# Side-chain swaps in an antibody against a double-stranded RNA-binding domain

The target is a double-stranded RNA-binding domain from Xenopus laevis interferon-inducible double-stranded RNA-dependent protein kinase activator A homolog B. The site spans its beta strands and neighboring loops and helices, mixing aromatic, small and charged side chains.

Target sequence: NPVGSLQELAVQKGWRLPEYTVAQESGPPHKREFTITCRVETFVETGSGTSKQVAKRVAAEKLLTKFKT

The binder is an antibody Fv with a heavy chain (HC) and a light chain (LC).

Starting sequences: VH: EVQLVQSGAEVKKPGESLKISCKGSGYTYILYFIGWVRQMPGKGLEWMGIIFLGDSTTRYSPSFQGQVTISADKSITTAYLQWSSLKASDTAMYYCARNDHYLYTPLAYWGQGTLVTVSS VL: DIVMTQTPLSSPVTLGQPASISCRSSQSLLLFPGIYMLSWLQQRPGQPPRLLIYKESTRASGVPDRFSGSGAGTDFTLKISRVEAEDVGVYYCMQVLQPPLTFGGGTKVEIK

Predicted complex (target, then binder):
Amino acid sequence: NPVGSLQELAVQKGWRLPEYTVAQESGPPHKREFTITCRVETFVETGSGTSKQVAKRVAAEKLLTKFKT
Amino acid sequence: EVQLVQSGAEVKKPGESLKISCKGSGYTYILYFIGWVRQMPGKGLEWMGIIFLGDSTTRYSPSFQGQVTISADKSITTAYLQWSSLKASDTAMYYCARNDHYLYTPLAYWGQGTLVTVSS
Amino acid sequence: DIVMTQTPLSSPVTLGQPASISCRSSQSLLLFPGIYMLSWLQQRPGQPPRLLIYKESTRASGVPDRFSGSGAGTDFTLKISRVEAEDVGVYYCMQVLQPPLTFGGGTKVEIK
Repeated sequence: NPVGSLQELAVQKGWRLPEYTVAQESGPPHKREFTITCRVETFVETGSGTSKQVAKRVAAEKLLTKFKT
Repeated sequence: EVQLVQSGAEVKKPGESLKISCKGSGYTYILYFIGWVRQMPGKGLEWMGIIFLGDSTTRYSPSFQGQVTISADKSITTAYLQWSSLKASDTAMYYCARNDHYLYTPLAYWGQGTLVTVSS
Repeated sequence: DIVMTQTPLSSPVTLGQPASISCRSSQSLLLFPGIYMLSWLQQRPGQPPRLLIYKESTRASGVPDRFSGSGAGTDFTLKISRVEAEDVGVYYCMQVLQPPLTFGGGTKVEIK
């Protein structure tokens, strides 16, 4: 649950909550690909998927992974 | 190679408006943000604010909130810093700087600076 | 706001000798265990700032290995193992954990 984990980190740090924005929609109507930008403070990542929720989870997961490195 | 190219030096009078620019390069602008930093003559660095090129969201330092406007033109990967009415105390060098997304490093790449001189 | 305090204000150094610059933050710069969001910048005379060190101890591309960063929590150090003439300039620490991003007051390194 990376979306939840990222939100918990933001609360722990006293940060504003993560914000998610649709950056792109592409592909044929029944095979849409969504790209979501996730931003918290100055940290930004994108995720893509077949639904906005999948793309959102991918973006949050990328951010959390990058924080550990 | 990442390059940030700023507009040229400006000599202005108090009360005049001004908009300076910072043009970046690259293909993945939705992950970029541009920060603006002031350096008054002989002084240190002061963060003024940032603009996220992906959605044009801005964050200002409390000291600069309401004093300047930060904006961007995503189609040419350019950020702007703007005053509606300059003061002599605005005389300074102004730098823009961009993150390195891959390294998660804010203010990694710096422009050459734009000197703004405001005198009567 | 996270206040950054840097010492010394000036560090005159003999060529080939070490220099050490201290930076303290008013609160922890911890992002994740082992990860501190503290950067060091170098500003040579008449030039824009240049990133030297990020995430407390990682050298930016093209930065010589005589520059090293260390620290944790609220206390950070930049060291130059053997100062060269090209190292003259002002060095700033910068916290990049959260806006507003804030800088130390700077340390001028010069050859005596």

All structures and binding outcomes here are computed, so experiments could tell a different story. Numbering runs sequentially along each chain, and residues without an HC or LC label belong to the target. Each design is built on and compared with the reference, the best design so far.

## HC T57Y + HC Y104M

What happens when CDR-H2 acquires a tyrosine and CDR-H3 trades one for methionine?

Prediction: A gain, and both swaps enter the reference. HC Y57 still rests against R39 but hydrogen-bonds to R16 instead. HC M104 keeps the tyrosine's contacts with F43, K66 and F67 while giving up those with V44, E45 and L63. Flexible methionine may suit this largely nonpolar patch, though either swap could be responsible.

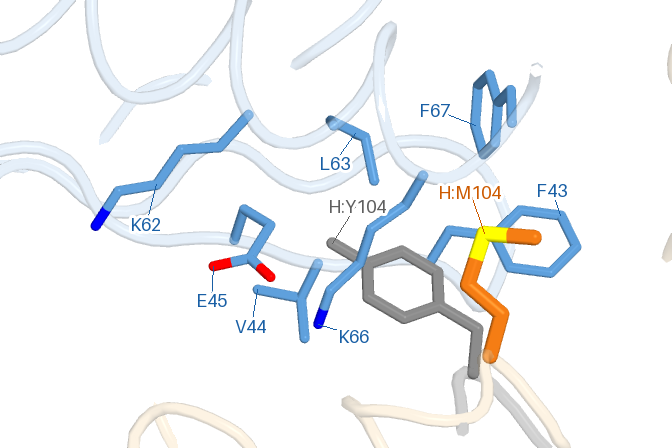
HC Y104M, old side chain gray and new orange, with target residues including F43, K66 and F67 in blue. In every panel, a dashed line is a polar contact in that particular model; the text follows the consensus of the predictions, so the two can differ.

## HC L31I + HC G54L + LC T58N + LC P99F

How do swaps across CDR-H1, H2, L2 and L3 fare together?

Prediction: They bring a gain, and all are carried forward. HC L54 reaches T21, A23 and T37 on the strands, where glycine has no lasting contact. LC F99 stays against E41 and T42 and adds a backbone hydrogen bond to E41, plausibly using the amide hydrogen that proline lacks. Both additions may contribute. HC I31 keeps V44 but leaves E45, and LC position 58 remains off the interface.

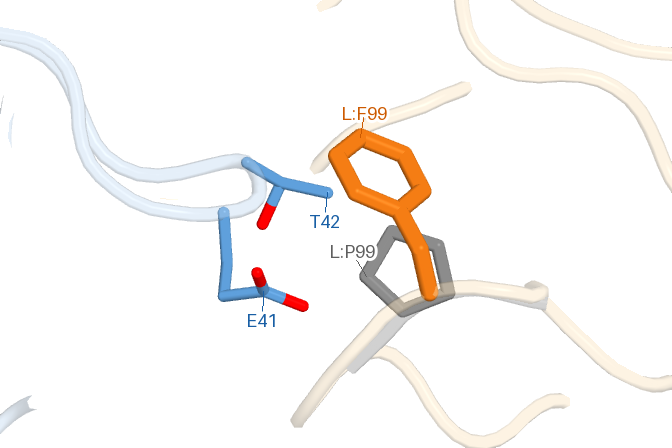
LC P99F beside target E41 and T42.

## HC Y29D + HC Y102E

What if acids replace tyrosines in CDR-H1 and H3?

Prediction: A loss, so the reference stands. HC position 29 has no stable target contact either way, and HC E102 only grazes K66, as the tyrosine does. Nearby, HC I30 lets go of A23, T37 and T46, suggesting that removing a ring disturbs CDR-H1.

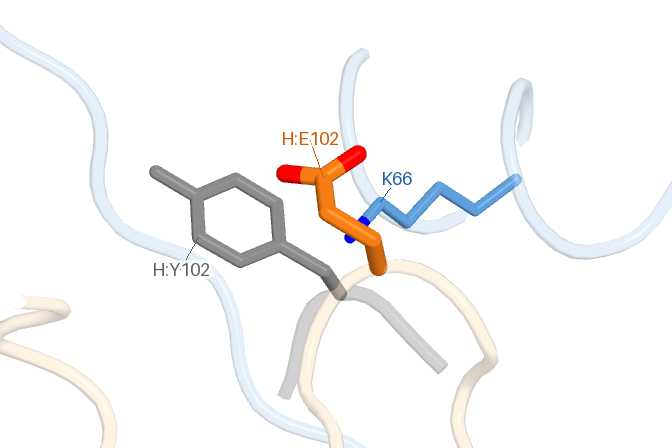
HC Y102E near target K66.

## HC F33W + HC Y102E + HC M104N + LC F32L

How does a more polar CDR-H3 combine with resized side chains in CDR-H1 and L1?

Prediction: The combination yields a loss and is dropped. HC E102 now forms a salt bridge with K66, but HC N104 retains only F43, losing K66 and F67. HC W33 leaves R39 and merely brushes T42, while LC L32 preserves contact with F67 and K68. Short, polar asparagine probably covers the aromatic patch less well than methionine.

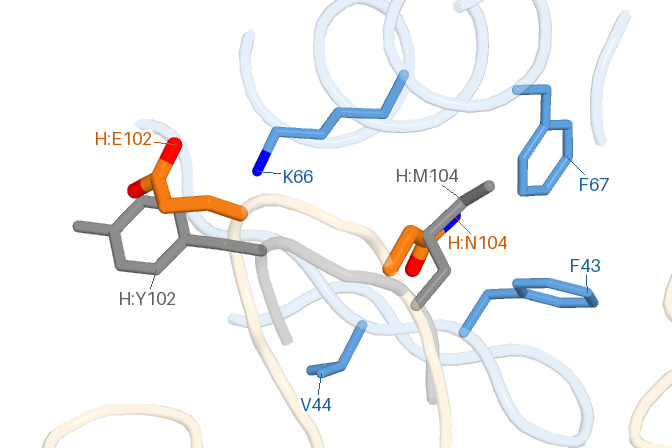
HC M104N + HC Y102E with target F43, V44, K66 and F67.

## HC F33W + LC F32L

What do the CDR-H1 and L1 swaps do by themselves?

Prediction: Essentially no change, and neither is kept. HC W33 holds R39 and T42, adds V44 and hydrogen-bonds to the T42 backbone. LC L32 again meets F67 and K68. Elsewhere, the HC R59 salt bridge to E41 disappears. The comparison points to the CDR-H3 pair as the source of the previous design's loss.

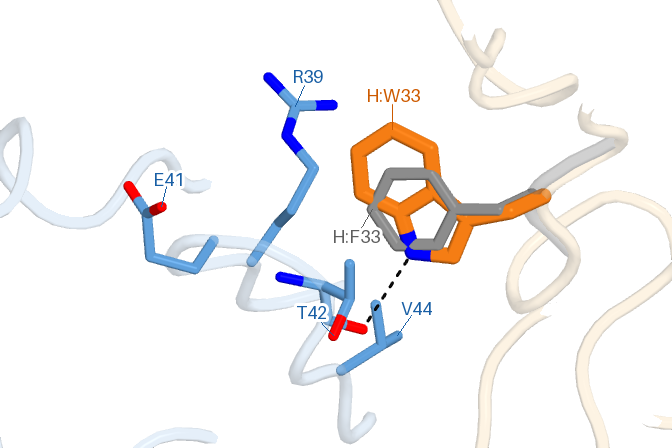
HC F33W among target R39, E41, T42 and V44.

## HC F33W + HC H101I

And if that tryptophan is paired with isoleucine in CDR-H3?

Prediction: A slight gain makes this the reference. HC W33 keeps R39 and T42 and bonds to the T42 backbone, as an indole NH can and a phenyl ring cannot. HC I101 preserves histidine's backbone hydrogen bond to K66. The tryptophan's bond also appears in the preceding neutral design, so it does not by itself explain the edge.

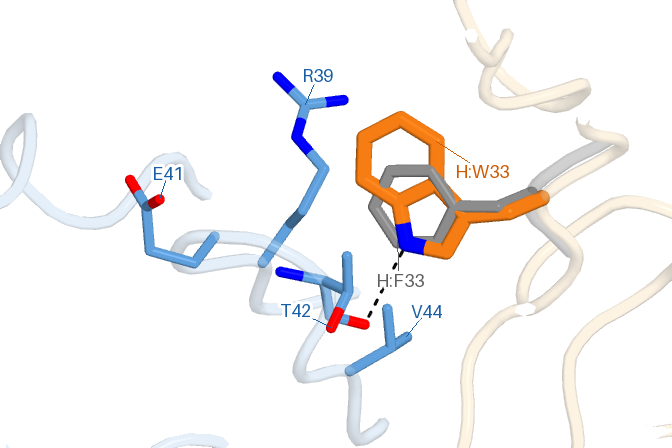
HC F33W facing target R39, E41, T42 and V44.

## LC M37W + LC L97Y

What comes of placing aromatic rings in CDR-L1 and L3?

Prediction: The result is a loss, and both are discarded. LC W37 adds F67 to methionine's contact with F43, and LC Y97 lies against W15 as leucine does. However, HC I30 loses A23 and T37, and HC I31 shifts off V44. The added bulk may alter how the antibody sits.

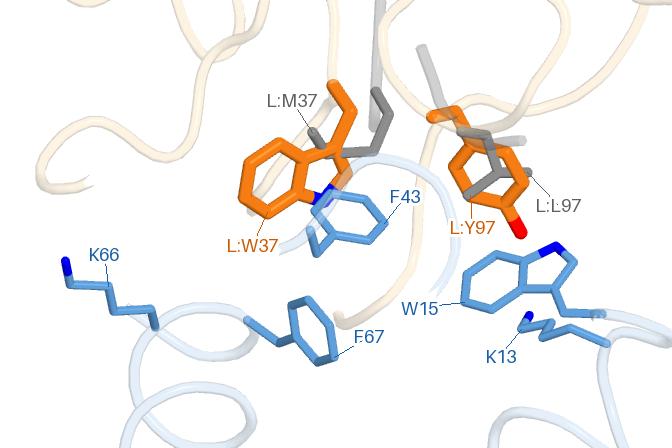
LC L97Y + LC M37W with target W15, F43 and F67.

## HC I30T + HC L53M

How does the design respond to threonine in CDR-H1 and methionine in H2?

Prediction: With a loss, leaving the reference in place. HC T30 lacks isoleucine's packing against A23 and its backbone hydrogen bond to T37. Neither residue at HC position 53 engages the target consistently. Isoleucine's larger nonpolar surface may help seat CDR-H1 on the strands.

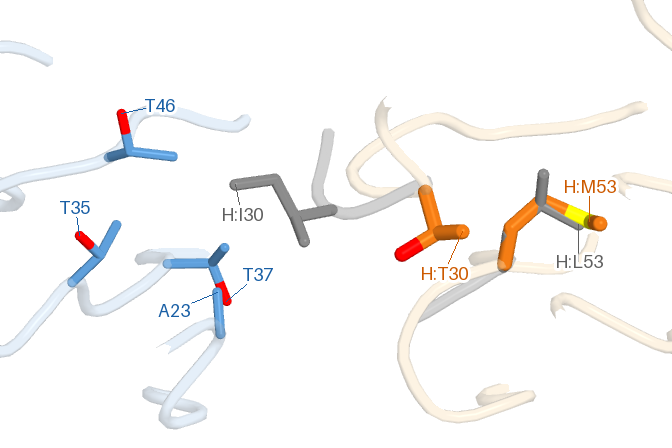
HC I30T + HC L53M with target A23, T35, T37 and T46.

## HC W33S + LC L31F

What follows from shrinking a CDR-H1 side chain while enlarging one in L1?

Prediction: A large loss rules the pair out. HC S33 gives up all of tryptophan's contacts with R39 and T42, whereas LC F31 matches leucine's with K13, W15, F43 and F67. A gap left by the missing indole is the likelier cause, though the swaps are not separated.

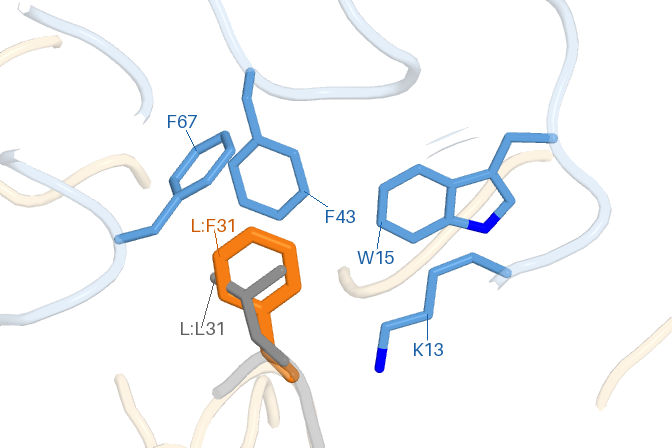
LC L31F amid target K13, W15, F43 and F67.

## HC I30T + LC F32L

What if the CDR-H1 threonine comes with leucine in L1?

Prediction: This too is a loss and is set aside. LC L32 maintains phenylalanine's contacts with F67 and K68. HC T30 again detaches, and HC L54 slips off A23 and T37. Two losses sharing HC I30T cast suspicion on that swap.

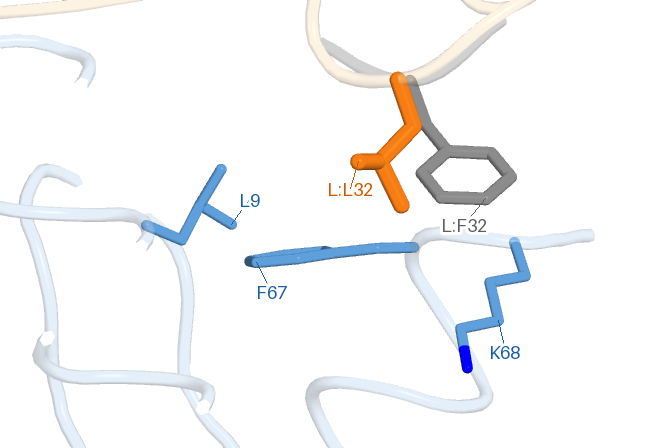
LC F32L near target L9, F67 and K68.

## HC L54K + LC L97I

How do lysine in CDR-H2 and isoleucine in L3 compare with the leucines?

Prediction: They produce a large loss, so the leucines stay. HC K54 touches A23 but loses T21 and T37, and both HC I30 and HC W33 forfeit hydrogen bonds. LC I97 still meets W15. Lysine's charge is probably costly to bury against these small, uncharged strand residues.

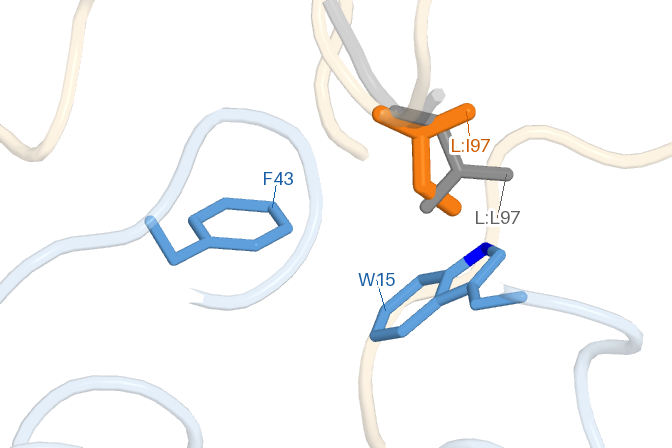
LC L97I beside target W15 and F43.

## LC F32L + LC F99P

What does restoring proline in CDR-L3 do alongside leucine in L1?

Prediction: A loss, and the reference holds. LC P99 still contacts E41 and T42, but the backbone hydrogen bond to E41 is gone. LC L32 keeps F67 and K68, making that missing bond a plausible explanation.

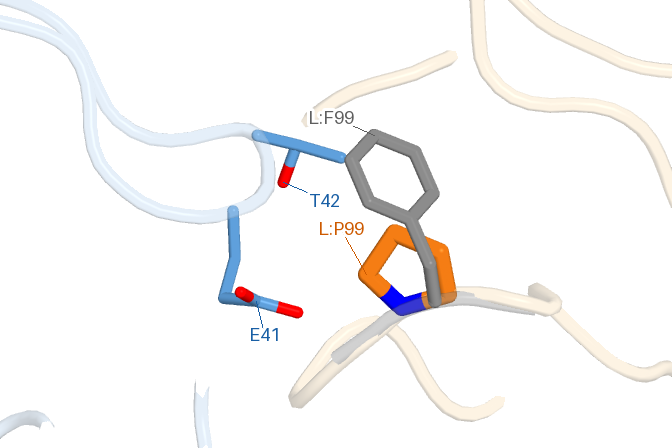
LC F99P next to target E41 and T42.

## HC L54F + HC Y57S + HC Y102R + LC F32L

Where does redistributing aromatic rings across CDR-H2, H3 and L1 lead?

Prediction: To about the same standing, with nothing adopted. HC F54 covers T21 and A23 but not T37. HC S57 loses the R16 bond and only skims E19 and R39. HC R102 grazes K66 like tyrosine, and LC L32 retains F67 and K68. The contacts do not explain why this thinner interface holds level.

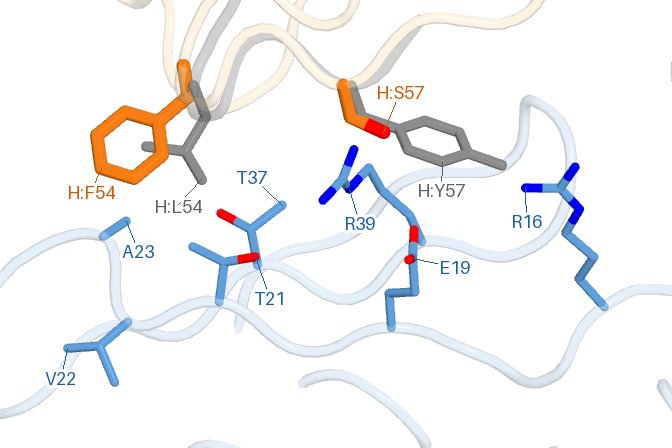
HC L54F + HC Y57S with target R16, T21, A23, T37 and R39.

## HC Y57V + HC M104F + LC L31Y + LC I35S

What about new rings in CDR-H3 and L1, with smaller residues in H2 and L1?

Prediction: The loss is large, and no swap survives. LC Y31 stays on F43 and F67 but loses W15 and the backbone bond to K13. HC V57 keeps R39 without bonding to R16, HC F104 adds L63, and LC S35 remains peripheral. The rings may crowd each other around F43 and F67, though the cause is not isolated.

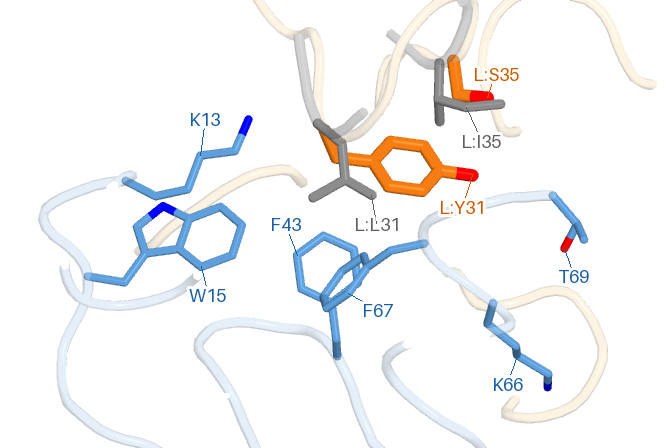
LC L31Y + LC I35S with target K13, W15, F43, F67 and T69.

## LC F32L + LC V96T

Does leucine in CDR-L1 with threonine in L3 make a difference?

Prediction: No appreciable change, so the reference remains. LC L32 contacts F67 and K68 as phenylalanine does, and LC T96, like the similarly shaped valine, scarcely reaches T42 and F43. Both swaps appear tolerated.

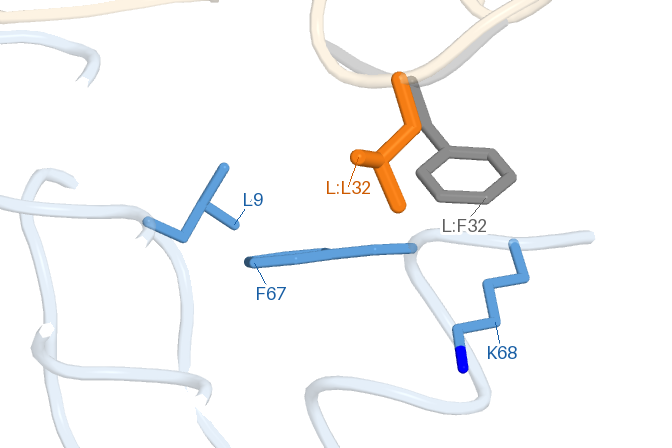
LC F32L alongside target L9, F67 and K68.

## The overall best design

The final reference carries HC L31I + HC F33W + HC G54L + HC T57Y + HC H101I + HC Y104M + LC T58N + LC P99F. It shows a large predicted gain over the start, with a confidently modelled interface.

Final sequences: VH: EVQLVQSGAEVKKPGESLKISCKGSGYTYIIYWIGWVRQMPGKGLEWMGIIFLLDSYTRYSPSFQGQVTISADKSITTAYLQWSSLKASDTAMYYCARNDIYLMTPLAYWGQGTLVTVSS VL: DIVMTQTPLSSPVTLGQPASISCRSSQSLLLFPGIYMLSWLQQRPGQPPRLLIYKESNRASGVPDRFSGSGAGTDFTLKISRVEAEDVGVYYCMQVLQFPLTFGGGTKVEIK

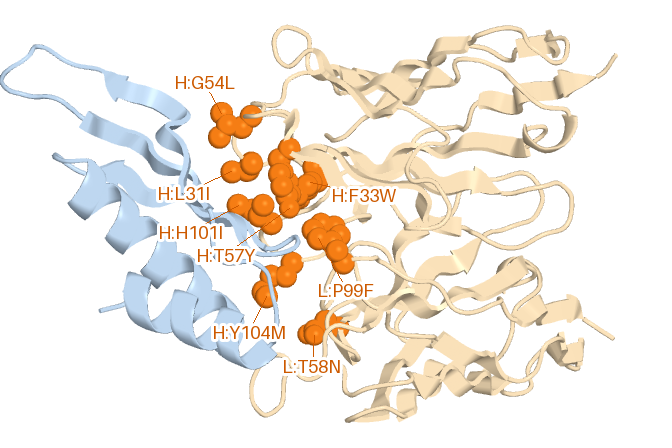
The whole final complex, target pale blue and binder pale orange, with side chains that differ from the start as orange spheres.

## What this target wants

Because the swaps come in groups, single-position preferences are inferences. On the strands, the predictions favor nonpolar coverage: HC I30 and HC L54 around T21, A23 and T37. Around R39, they favor aromatic HC W33, HC F52 and HC Y57, alongside the unchanged HC D55 salt bridge. At E41, they favor LC F99 with its backbone free to hydrogen-bond.

The aromatic patch of W15, F43 and F67 appears best served by medium-sized nonpolar residues: HC M104, LC L31, LC M37 and LC L97. LC position 32 seems to accept either phenylalanine or leucine.

The predictions argue against extra rings on that patch, charge at HC position 54, small polar residues at HC positions 30, 33 and 104, acids at HC positions 29 and 102 together, and proline at LC position 99.